Mutating an antibody Fv against a Kingella denitrificans LprI domain protein

The target is the lysozyme inhibitor LprI N-terminal domain-containing protein from Kingella denitrificans: MKKYFISMMLLPALAMADGGELARCEQTFRDNMDIMAFPMYCTQNPTTPAQDAALQRHLEALNRCEAFAKRLPQTQYNQMMARLDAYVKPAALKVRALSDRPQEFQQYCTEQLGKAARLLQKY

The starting Fv, numbered sequentially along each chain, is: VH: EVQLVESGGGLVQPGGSLRLSCAASGFDIDFYWMSWVRQAPGKGLEWVANIGLGGEKKYYLDSLKGRFTISRDNAKNSLYLQMNSLRAEDTAVYYCARDPLFLFLDKDPWGQGTLVTVSS VL: DIQMTQSPSSLSASVGDRVTITCRASQGILLFLAWYQQKPGKAPKLLLYATSNLDSGVPSRFSGSGSGTDFTLTISSLQPEDFATYYCQQYLTRPYTFGQGTKVEIK

Modelled complex:
């Protein structure tokens, strides 16, 4: 414990957690924006019955990644959230800019719902 | 600090009208669907309506269609509920809230509510 | 519409008790289930969303589980401030119906 713990604290790159799980969970959070959050601008019913199983597996993965994120050191958590915010804010501003342009908004929604369906196939 | 503050409630006779307001602070409502939820005295919670980002998509509890109109003014960071042809069964505390599925899935503020009493 | 049925309608428990509240949907709602706490004269407060995710600042003694039609809110060690009415809500399809509520009374 003592030498192992001290060694881990002296190696900041290793103390930034398992890079594979961090990268996987960050991608799961980004997928959630594209599967759940962005389609909700277009519809309150983001899935069909044919997608129920994949959506449930995605939500289960999301729950596991939220638990992992709560165990992250605060610095790594803040950095991940900053990257997610940088992913999300431009998309949200684009949707706001389209809200009074019905044809462009409908095209955005067609594209976004198609993206969500393709992403769900990963699960 | 994230807050929602409702106003515009009061005593009104059946057949009357009221306009409820909800002022948001600490976040931009631009990025969220917003909703109204009501609670009659001694009763449970009932979803009333929601409204999309630009205000063009609006959905209502079926029994309220034609009488209630939800609206938003994103420049004023505000949500509204116009209630017409009020009935005794519309007596409730009215809360505004944002949709829990939106971009920031944590922090789900509710206002303290505004009481609407419809009575002769 | 999706009907949400809570059980029990009320319960009495002592500080430190484990409390379990159930919520059943009339049809599958996947994980689109939220839990709210409401104290007398106060606005509802979100506790959990997507079945098991705690909202910010909610104590870890609250937990949620379930999927499909059967869901559970658990308070692992009841505290005096947990005296309240608890509501579940489905948000898969409009109207976003609530359960009828479960009143938790502290002895």
């Amino acid at each position: 414990m003592k030498k192992y713990f001290i060694s881990m604290m002296l190696l900041p790159a290793l103390a930034m957690a398992d890079g594979g799980e961090l990268a996987r969970c960050e991608q799961t959070f980004r997928d959630n924006m594209d599967i759940m959050a962005f389609p909700m601008y277009c519809t309150q019913n983001p899935t069909t019955p044919a997608q129920d199983a994949a959506l449930q597996r995605h939500l289960e993965a999301l729950n596991r990644c939220e638990a992992f994120a709560k165990r992250l050191p605060q610095t790594q958590y803040n950095q991940m959230m900053a990257r997610l915010d940088a992913y999300v804010k431009p998309a949200a501003l684009k949707v706001r800019a389209l809200s009074d342009r019905p044809q462009e908004f409908q095209q955005y929604c067609t594209e976004q719902l198609g993206k969500a369906a393709r992403l769900l196939q990963k699960y | 600090e994230v807050q929602l503050v409702e106003s515009g409630g009061g005593l009104v006779q059946p057949g009357g009208s009221l306009r409820l307001s909800c002022a948001a602070s600490g976040f931009d409502i631009d990025f969220y669907w917003m909703s109204w939820v009501r609670q009659a005295p001694g009763k449970g919670l009932e979803w009333v309506a929601n409204i999309g980002l630009g205000g063009e998509k609006k959905y209502y509890l079926d029994s309220l269609k034609g009488r209630f109109t939800i609206s938003r003014d994103n420049a004023k960071n505000s949500l509204y509920l116009q209630m017409n042809s009020l009935r005794a069964e519309d007596t409730a505390v009215y809360y505004c809230a944002r949709d829990p599925l939106f971009l920031f899935l944590d922090k789900d503020p509710w206002g303290q509510g505004t009481l609407v009493t419809v009575s002769s | 519409d999706i009907q949400m049925t809570q059980s029990p309608s009320s319960l009495s428990a002592s500080v430190g008790d484990r409390v379990t509240i159930t919520c059943r949907a009339s049809q599958g709602i996947l994980l689109f289930l939220a839990w709210y706490q409401q104290k007398p004269g106060k606005a509802p407060k979100l506790l959990l969303y997507a079945t098991s995710n705690l909202d910010s600042g909610v104590p870890s003694r609250f937990s949620g589980s379930g999927s499909g039609t059967d869901f559970t809110l658990t308070i692992s060690s009841l505290q005096p401030e947990d005296f309240a009415t608890y509501y579940c809500q489905q948000y898969l399809t409009r109207p976003y119906t609530f359960g009828q509520g479960t009143k938790v009374e502290i002895k």

All structures and binding effects here are predicted rather than measured, and may be mistaken.

The first step is light p.Ser52His in CDR-L2, and predicted affinity decreases. Ser52 hydrogen bonds to target Asn63, whereas with histidine the model settles on no dependable binding arrangement. The ring may be too bulky for a spot that suits a small hydroxyl. The starting design remains the reference, meaning the best design so far.

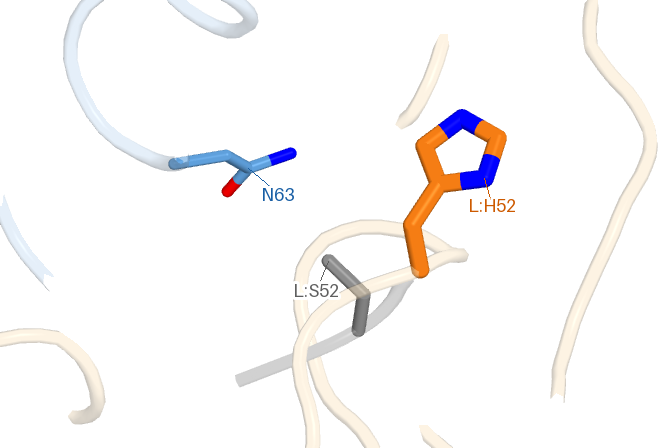
Light p.Ser52His beside target Asn63, with the old side chain gray, the new one orange and target residues blue. Only one of the repeated predictions is pictured each time, with dashes for its possible hydrogen bonds; the description keeps to bonds found in a majority of the models.

Step 2 is heavy p.Gly54Leu/p.Asp106Arg, and predicted binding is improved. In CDR-H2, Gly54 only grazes target Ser99, while leucine lies against target Ala92 and Leu93. In CDR-H3, Asp106 has no lasting contact and arginine just brushes target Tyr77. The binder shifts, losing heavy Trp33's hydrogen bond to the target Met40 backbone and heavy Phe102's contact with target Tyr41. Added hydrophobic burial is a plausible cause, though neither mutation is tested alone. Both enter the reference.

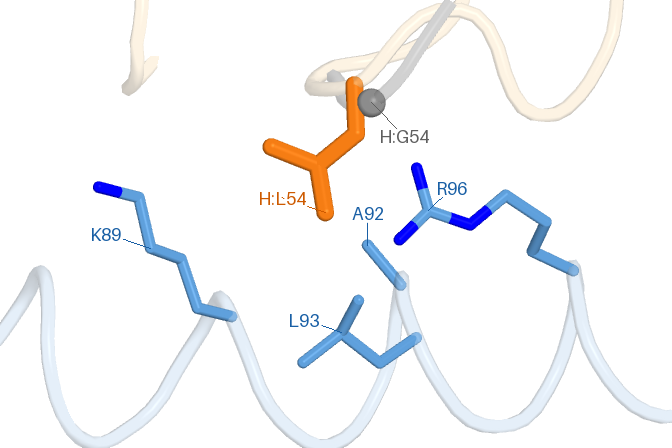
Heavy p.Gly54Leu with target Lys89, Ala92, Leu93 and Arg96, the old binder superimposed on the new pose.

With light p.Leu92Arg in CDR-L3, step 3 increases predicted affinity. The leucine skims the target loop from Gln44 to Pro46, but arginine forms a salt bridge with target Asp52. Heavy Phe31 also gains contact with target Lys89. A long cationic side chain seems to make better use of this position, given the nearby carboxylate, and it is kept.

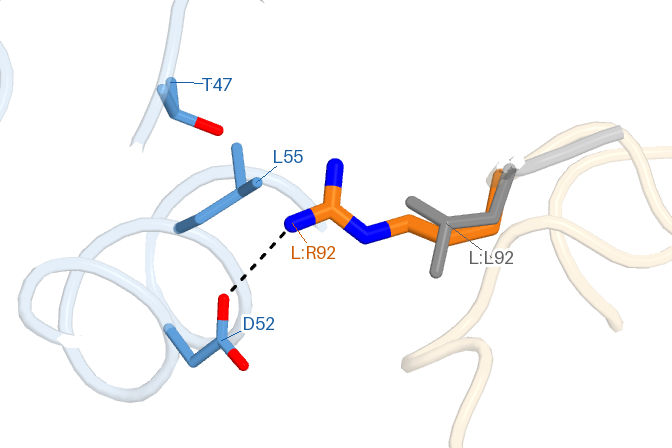
Light p.Leu92Arg with target Thr47, Asp52 and Leu55, the old binder superimposed on the new pose.

Step 4, light p.Leu31Tyr in CDR-L1, is predicted to be very harmful. Leucine rests on target Leu59. Tyrosine keeps that contact, spreads onto target Gln56 and Glu60 and hydrogen bonds to the latter, but the light Ala50 backbone loses its hydrogen bond to target Asn63. The ring may disturb how the neighboring loop sits on this helix, despite touching more of it. Leucine stays.

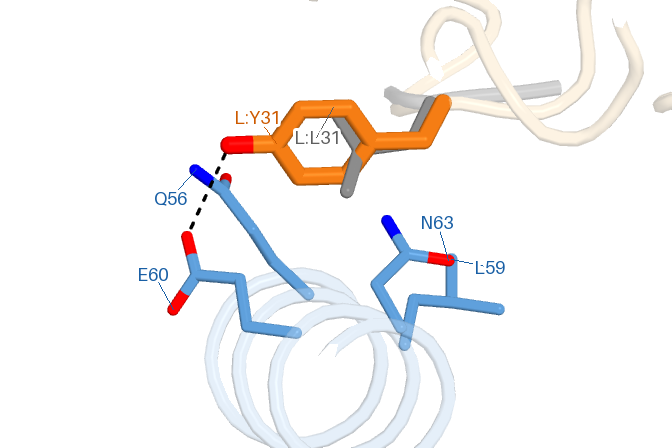
Light p.Leu31Tyr with target Gln56, Leu59, Glu60 and Asn63.

Step 5 combines heavy p.Lys57Tyr with light p.Arg94Tyr, and the modelled interface improves. In CDR-H2, Lys57 hardly reaches target Tyr41 and Cys42, whereas tyrosine covers target Cys42 and Thr43 and hydrogen bonds to the Cys42 backbone. In CDR-L3, Tyr94 retains arginine's packing against target Gln44 but not its bond to that backbone. Heavy Trp33 gains contact with the same glutamine. Heavy Tyr57, offering both a flat surface and a hydrogen bond, looks the likelier contributor, but the two are not separated. Both are carried forward.

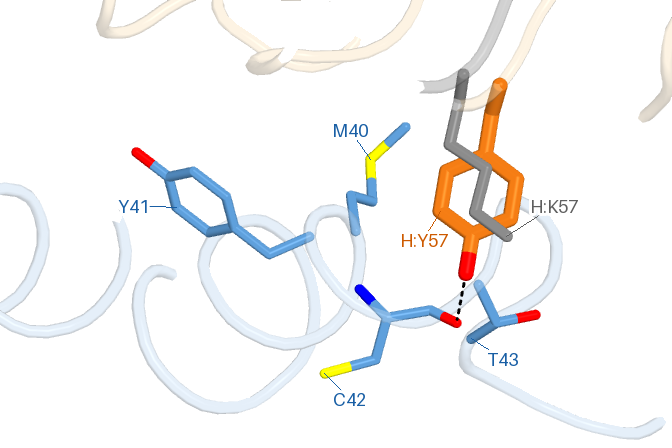
Heavy p.Lys57Tyr with target Met40, Tyr41, Cys42 and Thr43.

Predicted binding is essentially unchanged by light p.Ser52Thr in step 6. In the current reference the serine only grazes target Asn63, and threonine hydrogen bonds to it. The extra methyl apparently fits where histidine's ring does not, but the bond brings no clear benefit, so serine is retained.

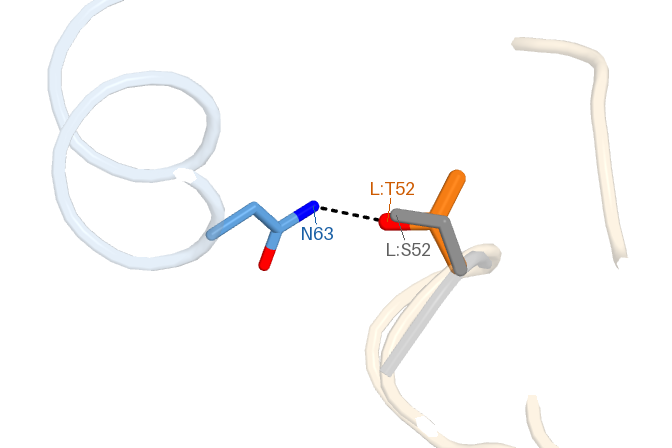
Light p.Ser52Thr beside target Asn63.

In step 7, heavy p.Tyr57Arg with light p.Tyr49Arg reduces predicted binding. Heavy Arg57 contacts target Tyr41 and Cys42 and bonds to both backbones, giving up Thr43. In the light framework, Tyr49 hydrogen bonds to target Glu66, but arginine finds no stable partner despite its complementary charge. Heavy Leu105 loses its backbone bond to that glutamate and its contact with target Met80, while heavy Leu54 trades target Tyr41 for Val95. Loosening around target Glu66 could explain the result. Both tyrosines stay.

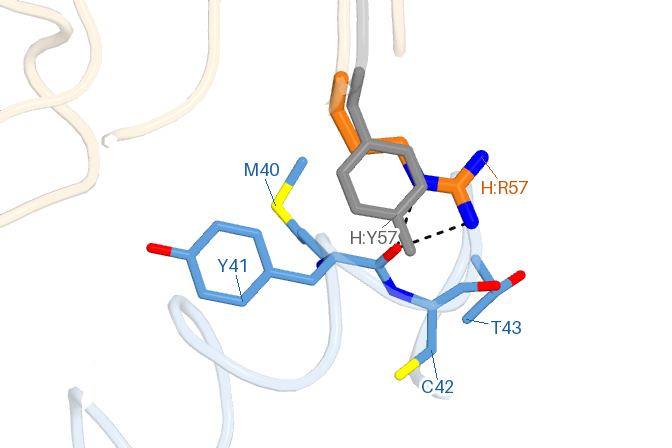
Heavy p.Tyr57Arg with target Met40, Tyr41, Cys42 and Thr43, the old binder superimposed on the new pose.

Step 8 pairs heavy p.Leu105Lys with light p.Leu30Phe, and predicted affinity decreases sharply. In CDR-H3, Leu105 nestles against target Phe29, Met80 and Met81, with its backbone bonded to target Glu66 and Tyr77. Lysine holds none of this. In CDR-L1, Phe30 keeps leucine's contacts with target Asp52, Leu55 and Leu59 and adds Gln56. The binder moves, and the losses include heavy Phe104's contact with target Leu62 and heavy Arg106's salt bridge to target Asp85. A charge probably suits Leu105's oily site poorly, though the phenylalanine may share the blame. Neither is adopted.

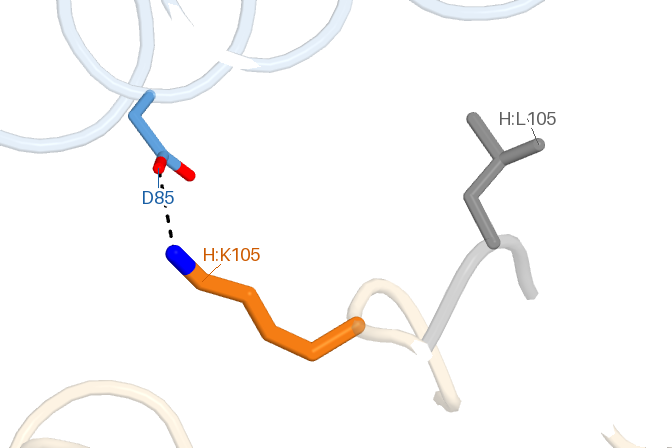
Heavy p.Leu105Lys with target Asp85, the old binder superimposed on the new pose.

Step 9 makes heavy p.Leu105Val alone, and the modelled interface deteriorates. Valine merely brushes target Glu66 and Tyr77, without leucine's hydrophobic contacts or backbone bonds. Heavy Leu54 also loses target Tyr41, and heavy Phe102 loses target Met40. Being nonpolar is apparently not enough here: the shorter, beta-branched side chain seems unable to reach the patch. The reference keeps leucine.

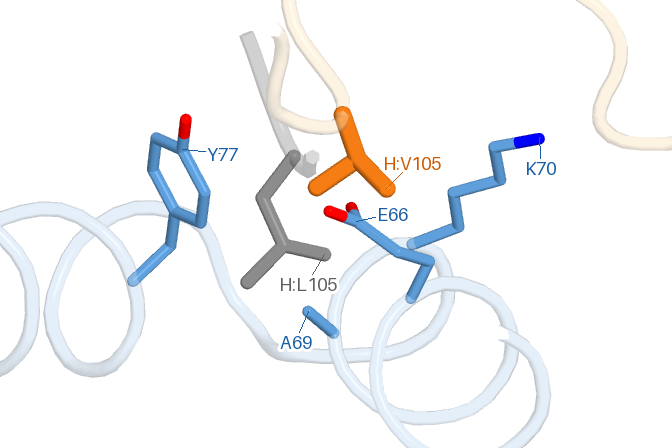
Heavy p.Leu105Val with target Glu66, Ala69, Lys70 and Tyr77, the old binder superimposed on the new pose.

Heavy p.Leu54Trp with light p.Asn53Arg, step 10, is predicted to be harmful. Heavy Leu54 now sits against target Tyr41 and Arg96, and tryptophan lies on target Ser99 and Phe105 instead. In CDR-L2, Arg53 preserves asparagine's hydrogen bond to target Asn63, though not its packing there, and adds a salt bridge to target Glu66. Heavy Asp28 and Phe31 pick up target Arg96, but heavy Phe104 leaves target Leu62 and heavy Leu105 loses its bond to target Glu66. The new charge pairs may not repay a weaker CDR-H3 grip. Both mutations are dropped.

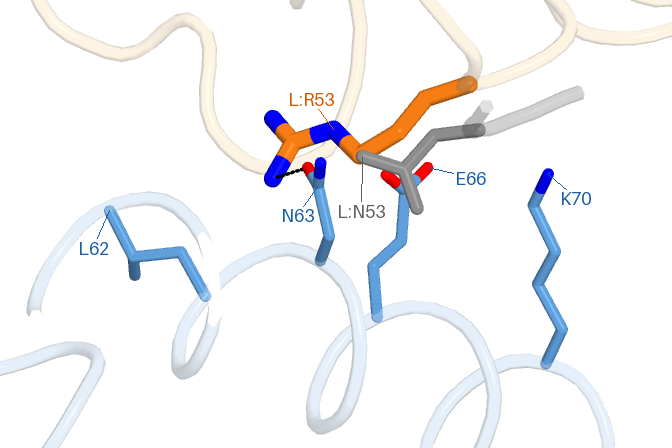
Light p.Asn53Arg with target Leu62, Asn63, Glu66 and Lys70.

For step 11, light p.Leu31Met/p.Leu54Phe, predicted binding is reduced. Methionine adds target Gln56 to leucine's contacts with Leu59 and Glu60. Light position 54, in CDR-L2, bonds to target Lys70 through its backbone with either side chain, and heavy Tyr57 gains target Tyr41. These contacts do not explain the decline, and the reference stands.

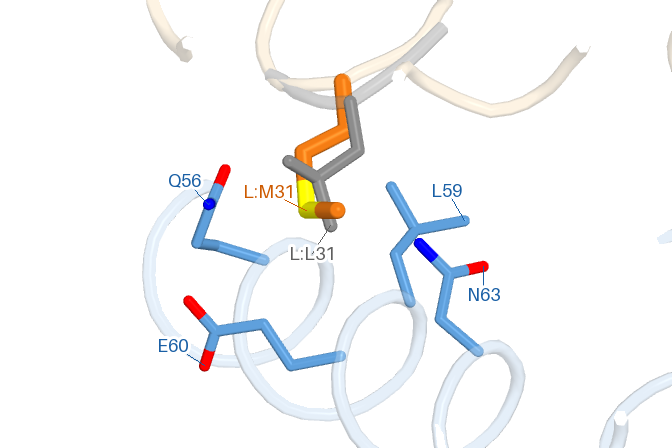
Light p.Leu31Met with target Gln56, Leu59, Glu60 and Asn63.

Step 12, heavy p.Trp33Met/p.Glu56Arg, is predicted to be helpful. In CDR-H1, methionine keeps tryptophan's packing on target Met40 but gives up the bond to that backbone and the contact with target Gln44. In CDR-H2, Glu56 barely reaches target Met40 and Tyr41, while arginine lies against target Phe105, as suits a flat cation beside an aromatic ring. Heavy Leu54 also reaches that phenylalanine, and heavy Tyr57 gains target Gln44. Better seating of CDR-H2 may be the reason, with either mutation contributing. Both join the reference.

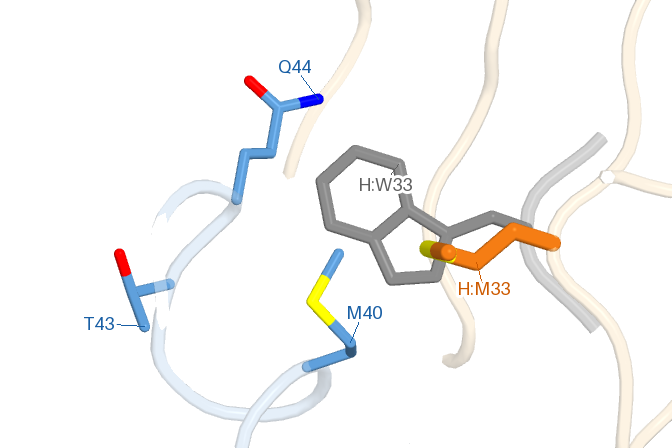
Heavy p.Trp33Met with target Met40, Thr43 and Gln44.

In step 13, heavy p.Arg56Asn with light p.Leu30Phe causes a large decrease in predicted affinity. The shorter asparagine leaves target Phe105 and only skims target Tyr41. Light Phe30 extends leucine's footprint on target Asp52 and Leu55 to Gln56 and Leu59. Heavy Phe104 gains target Leu59 as light Phe32 loses it, and both the light Ala50 bond to target Asn63 and the heavy Leu105 contact with target Met80 disappear. Light Phe30 now features in two large declines, which suggests crowding, although it is never tested alone. The pair is discarded.

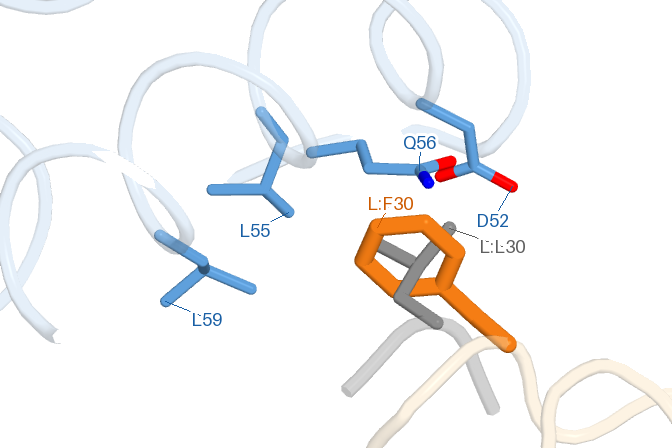
Light p.Leu30Phe with target Asp52, Leu55, Gln56 and Leu59.

Step 14, heavy p.Arg106Tyr with light p.Asp55Glu, is predicted to be harmless. Tyrosine rests on target Met81 as arginine does, but cannot form the salt bridge to target Asp85. Neither acid at light position 55 in CDR-L2 keeps in contact with the target. The salt bridge therefore appears dispensable when the packing remains. With no clear gain, the reference is unaltered.

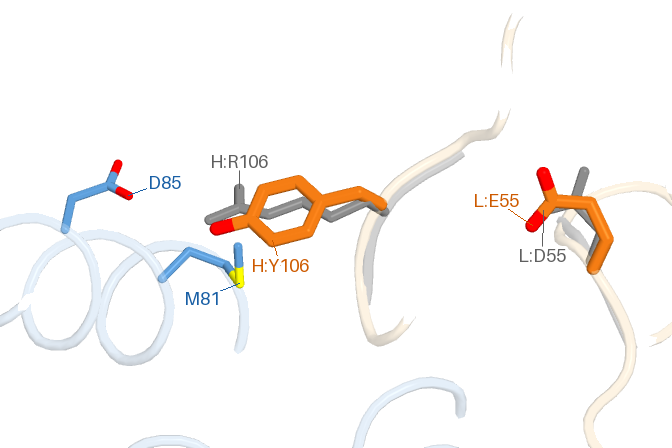
Heavy p.Arg106Tyr and light p.Asp55Glu, with target Met81 and Asp85.

Heavy p.Leu101Ile with light p.Tyr94Phe leaves predicted binding about the same in step 15. In CDR-H3, isoleucine keeps leucine's contact with target Met36 but loses Met40. Light Tyr94 by now only grazes target Gln44, and phenylalanine makes no consistent contact. Heavy Leu54 gains target Ser99 and light Leu30 gains target Leu59, perhaps offsetting the losses. Neither mutation is kept.

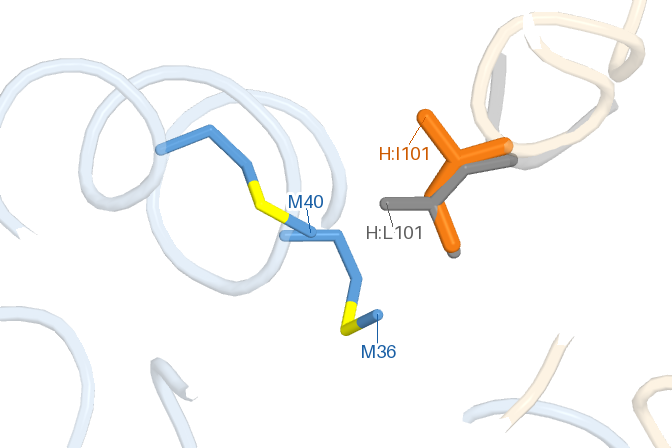
Heavy p.Leu101Ile with target Met36 and Met40.

The best design overall is the reference from step 12, carrying heavy p.Trp33Met/p.Gly54Leu/p.Glu56Arg/p.Lys57Tyr/p.Asp106Arg and light p.Leu92Arg/p.Arg94Tyr. Its predicted binding is greatly improved over the start, and its interface is modelled with confidence.

Its sequence is: VH: EVQLVESGGGLVQPGGSLRLSCAASGFDIDFYMMSWVRQAPGKGLEWVANIGLLGRYKYYLDSLKGRFTISRDNAKNSLYLQMNSLRAEDTAVYYCARDPLFLFLRKDPWGQGTLVTVSS VL: DIQMTQSPSSLSASVGDRVTITCRASQGILLFLAWYQQKPGKAPKLLLYATSNLDSGVPSRFSGSGSGTDFTLTISSLQPEDFATYYCQQYRTYPYTFGQGTKVEIK

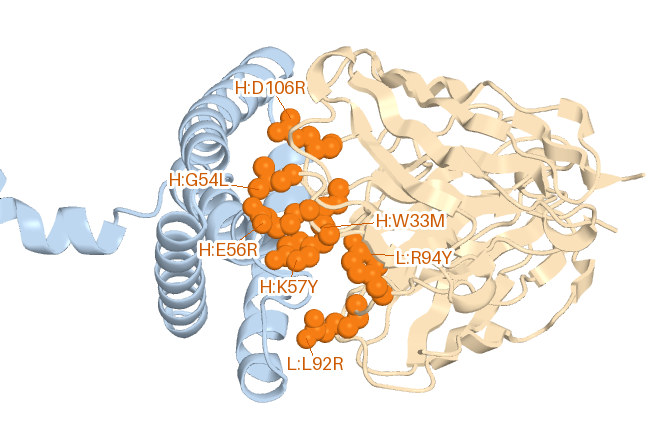
The final complex, with the target pale blue, the binder pale orange and side chains that differ from the start as orange spheres.

The predictions favor a well-fitted hydrophobic center. Heavy Leu105 reaches target Phe29, Tyr77, Met80 and Met81, and neither a shorter nor a charged replacement holds that site. Heavy Met33, Leu101 and Phe102 gather around target Met40, with heavy Phe104 on target Leu62. In CDR-H2, the favored combination is leucine at 54 and arginine at 56 against target Phe105, plus tyrosine at 57 along target Cys42 to Gln44.

On the light chain, the models prefer leucines at 30 and 31 against the target helix bearing Leu55 and Leu59, a small hydroxyl residue at 52, and Tyr49 and Asn53 bonding to target Glu66 and Asn63. Arginine at light 92, paired with target Asp52, is the one predicted gain isolated to a single mutation. Heavy 106 and light 94 look more tolerant.

The predictions argue against tyrosine at light 31, histidine at light 52 and, less certainly, phenylalanine at light 30. They also discourage adding bulk or charge pairs at the expense of CDR-H3 packing or the backbone hydrogen bonds to target Asn63 and Glu66.